# A helical minibinder against a putative pre-16S rRNA nuclease

The target was a putative pre-16S rRNA nuclease from Candidatus Marinimicrobia, or possibly one domain of it.

Target sequence: MHYEANPPRSIQIFVLFSRHTCESHILRDPGRILSIDYGEKRIGLAITDPLAITARGFQTLINKDREGLLRNLVDIINSNEIKKIVIGIPYSLDGSIGQMAERVKKFGKELSTKTDVEIEEWPEEYSSEDAKKELRKLGVDFRKDKGKVDRMAAALVLRSYLNAQPLTESL

Starting binder, 75 residues: DSEYKKKLKKLEKVLKKLKKFAEENGFKKYKKRVKTIKETMKEIMKLDDEEIKEKYKKIKLRVAQLEKLLKKEAQ

The predicted pose of the binder on its target:
């Protein structure tokens, strides 16, 4: 009679992870999250992996033709199977809403009329200098491509958002 | 290698075993999920040590969830 004598080693692999998780979390793919760093001239985008764990700079769009911009964003949302959008809101240091924050909120509302994907506003506290600092730390030359700064700014917003989400294993 | 880089490499070995188990039992519906977890591990490995430490918990949870699904399917 065997008590701990289990099937061949390949079958015993299942005892390596005995941690408990919610069954509903196992069955659900969280999907990619897209972040938007809205600027008057350029819009920086960042994206996650399908598990919503890492963030990277994605694209830079020109903010000139509003209808074309929205159509381009909808195409990006669909082709990348985006499940959530995070828009960075540049609140003033005292938490008040300035003119730029109002413009960004209006843009988010316009985008929400073009897609069913959830849009969440997130406080944006990173400057273009913070984005440049990160690019220098990574050894990335951005002098000939200002869009790299915009994409990094979007990635910082998305990273901040991801880091603020609760850990599921603590539930 | 840092502590969490070593942990992530061990976790990758566990994922390879789960992949092999799924293939041997014909559990084809998990193939995309295995690929996604593997590619995400590669991206995490490129991060600095502090960020690897933070992301390790999340990716470990995904591997544990896959193990539970495969265990249930094998019953």

The site on the target combined a helix bearing I13, F14 and F17, a loop around I26 and L27, and a second loop running from D49 to T54, with L167 nearby. All structures and effects on binding described here were computed by a prediction model, not measured. Each trial made substitutions in the template, the best binder up to that point.

## Trial 1: L18I and I37A

Binder L18, in helix 1, had no steady target contact, and I37, in helix 2, grazed target L51. The pair ranked about level with the template and was not kept. The pose shifted, but I18 found no lasting partner and A37 still only grazed L51.

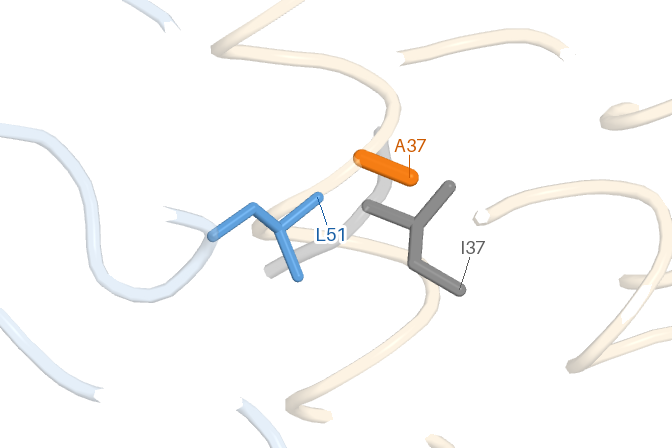
I37A near target L51, with the old side chain in gray, the new one in orange and target residues in blue. Here and below, any dashes link polar atoms that lie close in one sampled model; the text counts only contacts that most of the models share.

## Trial 2: R62H

Binder R62, in helix 3, lay against target L51. Histidine left predicted affinity essentially unchanged, and the template stayed. In a shifted pose, H62 reached target L27 as well as L51, while gains and losses elsewhere may have cancelled.

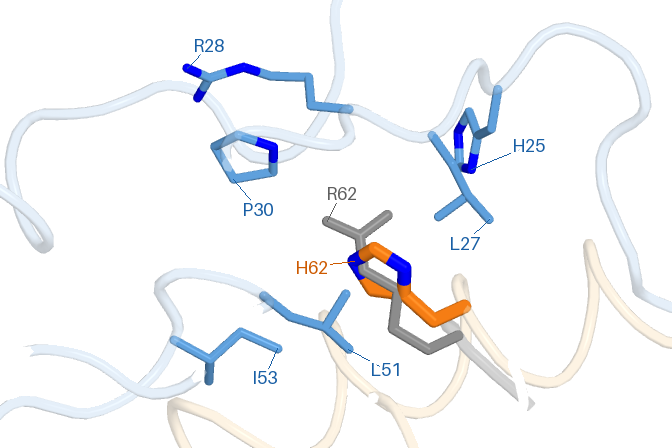
R62H with target L27, P30, L51 and their neighbors.

## Trial 3: Q65S

Binder Q65, in helix 3, rested on target I26. Serine was predicted to improve binding and entered the template. S65 lay against target L27 and hydrogen-bonded to its backbone. Binder R62 also gained contacts along that loop, including a salt bridge with target D29. The short side chain probably let the helix settle closer to the loop.

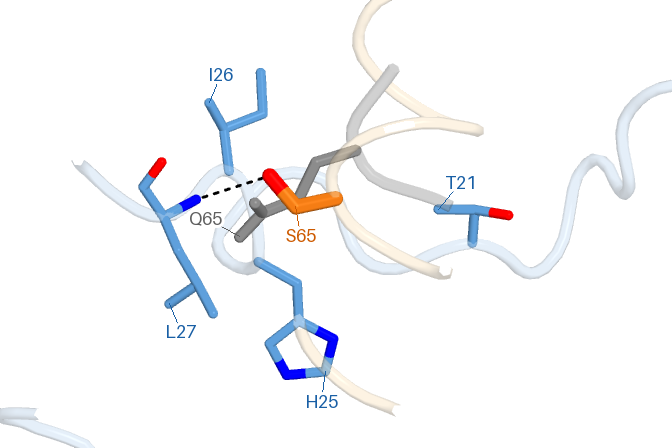
Q65S beside target H25, I26 and L27.

## Trial 4: T40L and K68V

Binder T40, in helix 2, hydrogen-bonded to target D49 and touched I53. Binder K68, in helix 3, bonded to the backbone of target E23 and lay against I26. The variant ranked far worse and was dropped. L40 touched more of the D49 loop but could not form the hydrogen bond, and V68 only brushed target S24 to I26. Either lost bond could have contributed.

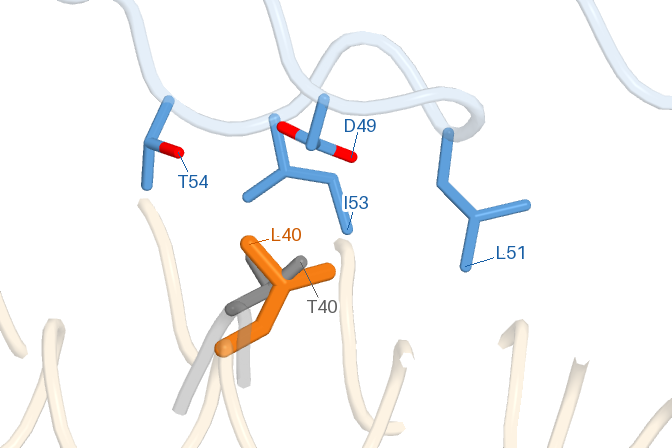
T40L among target D49, L51, I53 and T54.

## Trial 5: L61K

Binder L61, in helix 3, made only glancing contact with target L27 and L167. Lysine underperformed in silico and was discarded, although it hydrogen-bonded to the backbone of L167. Placing a charge near these leucines may have cost more than the bond returned.

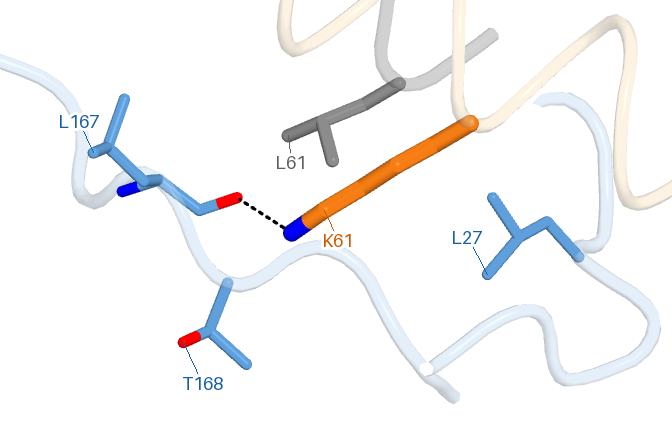
L61K near target L27, L167 and T168.

## Trial 6: T40Y

Binder T40 still sat against target D49 and I53, hydrogen-bonded to the aspartate. With tyrosine, predicted affinity decreased sharply, so threonine stayed. The complex could not be modelled with confidence, leaving no contacts to interpret. Taken with the leucine variant, this suggested a position suited to a small hydrogen-bond donor.

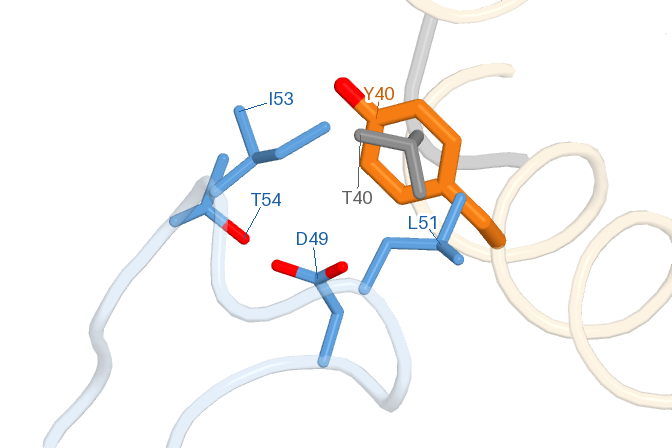
T40Y with target D49, L51, I53 and T54.

## Trial 7: S65T

Binder S65 touched target L27 and bonded to its backbone. Threonine came out behind in the prediction and was not adopted. T65 still touched L27, but the hydrogen bond disappeared, as did the salt bridge from binder R62 to target D29. The extra methyl group may have hindered the hydroxyl's approach.

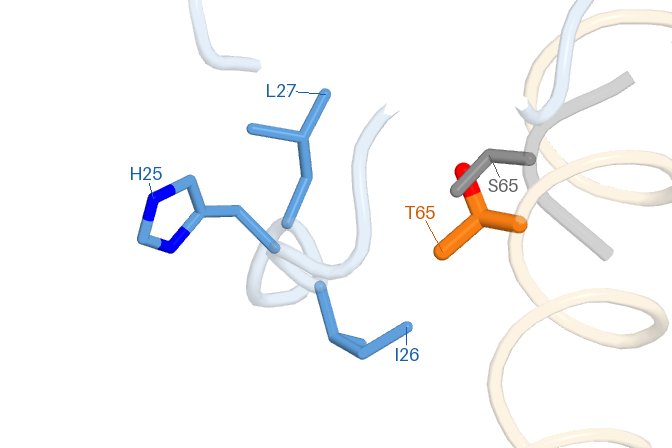
S65T next to target H25, I26 and L27.

## Trial 8: K68Q

Binder K68 contacted target I26 and the backbone of E23. Glutamine made no appreciable difference to the ranking, and lysine was retained. Q68 gave up those contacts and merely skimmed target T21. The lysine's contacts therefore seemed dispensable, which pointed toward T40L as the likelier liability in trial 4.

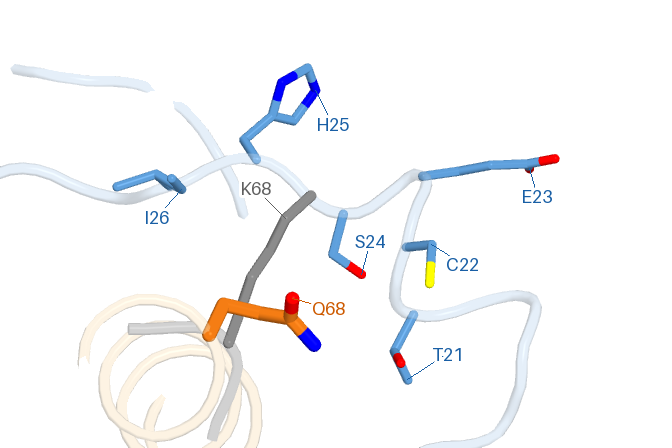
K68Q alongside target T21 to I26.

## Trial 9: E12M and R62H

Binder E12, in helix 1, had no persistent target contact. Binder R62 touched target L27, P30 and L51, bonded to the backbone of R28 and formed a salt bridge with D29. The pair outperformed the template in silico, and both substitutions were carried forward. M12 stayed clear of the target, while H62 kept only L27 and L51. These contacts did not explain the gain. R62H alone had been neutral, but on an earlier template, so neither substitution could be given the credit.

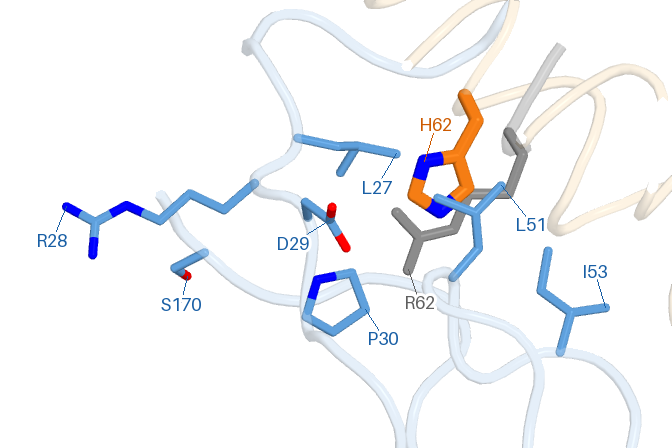
R62H amid target L27 to P30, L51 and I53.

## Trial 10: L18N and L61F

In the current template, binder L18 lay against target F14, and L61 against target E23, L167 and T168. Together the substitutions were predicted to impair binding severely, and both were dropped. N18 lost contact, and F61 met target I26, E169 and L171 in a shifted pose. Binder H62 left target L27, and S65 lost its bond to that residue's backbone. The bulky ring may have displaced helix 3, though losing a nonpolar contact in helix 1 could also have mattered.

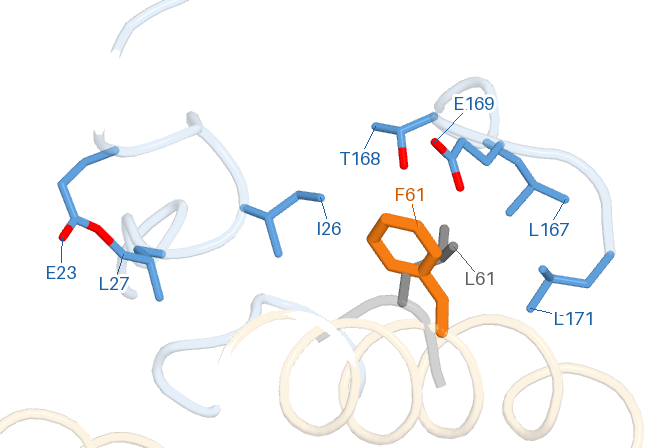
L61F with target E23, I26, L27 and L167 to E169.

## Trial 11: E67R

Binder E67, in helix 3, lay against target F14 and F17 and hydrogen-bonded to S18, including its backbone. Arginine ranked worse, so glutamate remained. R67 held no steady contact with the target. A longer, positive side chain that donates hydrogen bonds was probably a poor substitute for a carboxylate that accepts them.

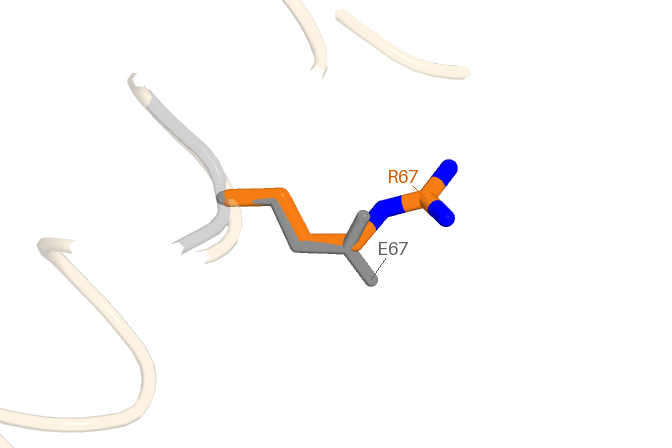
E67R, with the old binder laid onto the new pose and no target residue close enough to be drawn.

## Trial 12: V63L and K68L

Binder V63, in helix 3, rested on target F17, while K68 touched target I26 and now bonded to the backbone of S24. Predicted affinity decreased, and the template was unchanged. L63 lost F17, and L68 traded the hydrogen bond for nonpolar contact with target Y3 while keeping I26. Since glutamine had been tolerated at 68, a poor fit at 63 was plausible, but the two effects were not separated.

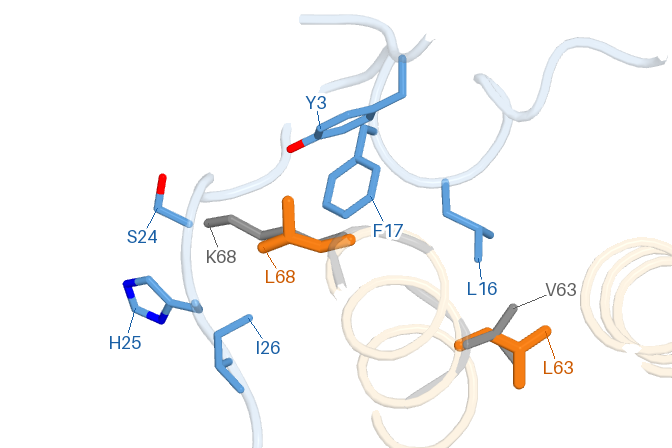
V63L and K68L with target Y3, F17, S24 and I26.

## Trial 13: S65N

Binder S65 contacted target I26 and L27 and bonded to the L27 backbone. Asparagine was predicted to impair binding and was set aside. N65 touched L27 without the hydrogen bond, and binder K68 and L69 lost their hold on the same loop. Like glutamine and threonine, asparagine seemed too large to reproduce serine's close fit.

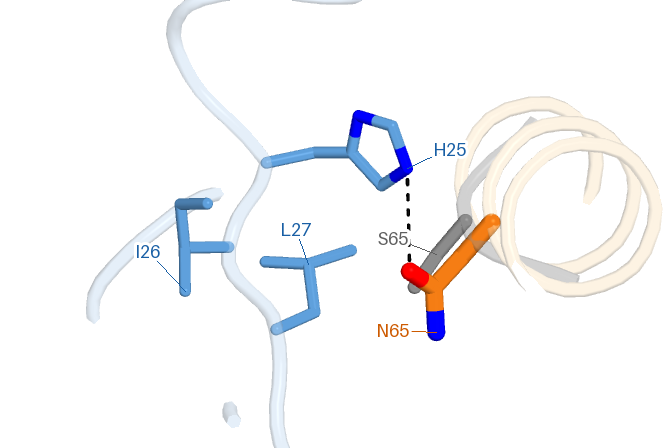
S65N beside target H25, I26 and L27.

## Trial 14: E43A

Binder E43, in helix 2, lay against target T54. Alanine came out even in the prediction and was not carried forward. A43 hardly reached T54, while binder L70 gained contact with target F14. The glutamate apparently contributed little.

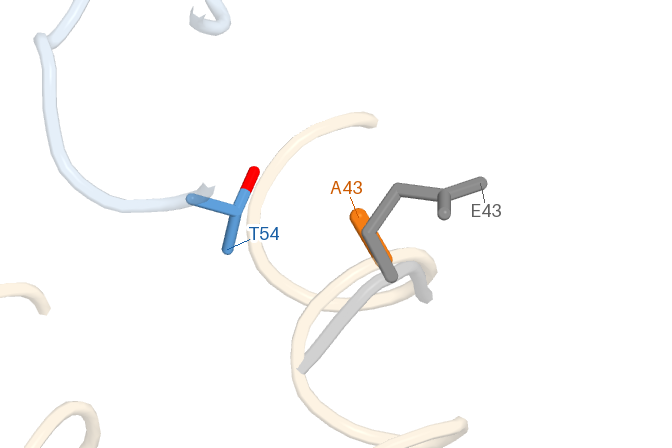
E43A near target T54.

## Trial 15: T36N

Binder T36, in helix 2, touched target P50 and L51. Asparagine ranked better and joined the template. N36 kept P50 and hydrogen-bonded to target D29. Binder R33 gained a salt bridge with D29, and binder K32 gained one with target E81. The amide's reach to the aspartate probably helped, and the new polar contacts appeared to outweigh hydrogen bonds lost by binder K55 and K58.

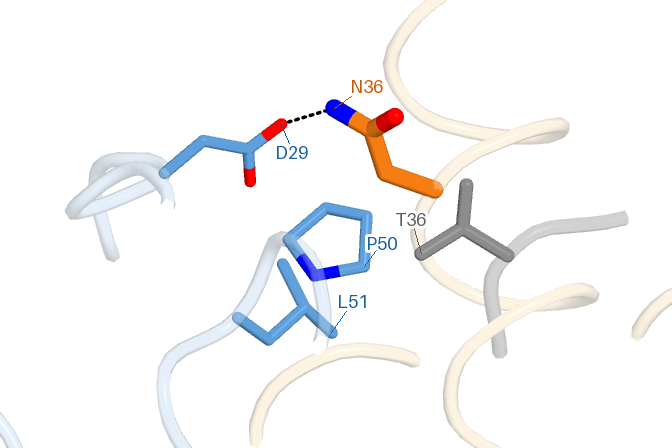
T36N with target D29, P50 and L51.

## The final design

The best design carried E12M, T36N, R62H and Q65S. It ranked far better than the starting binder, and its interface was predicted with confidence.

Final sequence: DSEYKKKLKKLMKVLKKLKKFAEENGFKKYKKRVKNIKETMKEIMKLDDEEIKEKYKKIKLHVASLEKLLKKEAQ

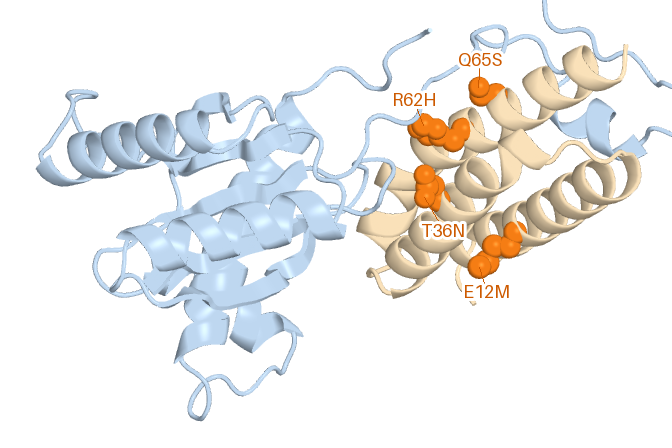
The final complex, with the target in pale blue, the binder in pale orange and side chains that differ from the start as orange spheres.

## What the predictions favored

The modelled interface rested on nonpolar packing. Binder L11, V14, L18, F21, V63, A64 and L70 covered the target's I13, F14 and F17, while binder I37, I44, I59 and H62 met target L51 and I53.

Around that packing, the predictions favored well-fitted polar side chains on the binder: serine at 65 for the target's L27 backbone, threonine at 40 for target D49, asparagine at 36 for target D29, and glutamate at 67 against the target's F14 helix. Leucine was the preferred residue among those tried at binder position 61, whereas 43 tolerated alanine and 68 tolerated glutamine.

The predictions argued against bulk at binder positions 40 and 65 and against positive charge at 61 and 67. Larger side chains at 61 and 63, and a polar one at 18, also looked risky, although these were tested only in pairs.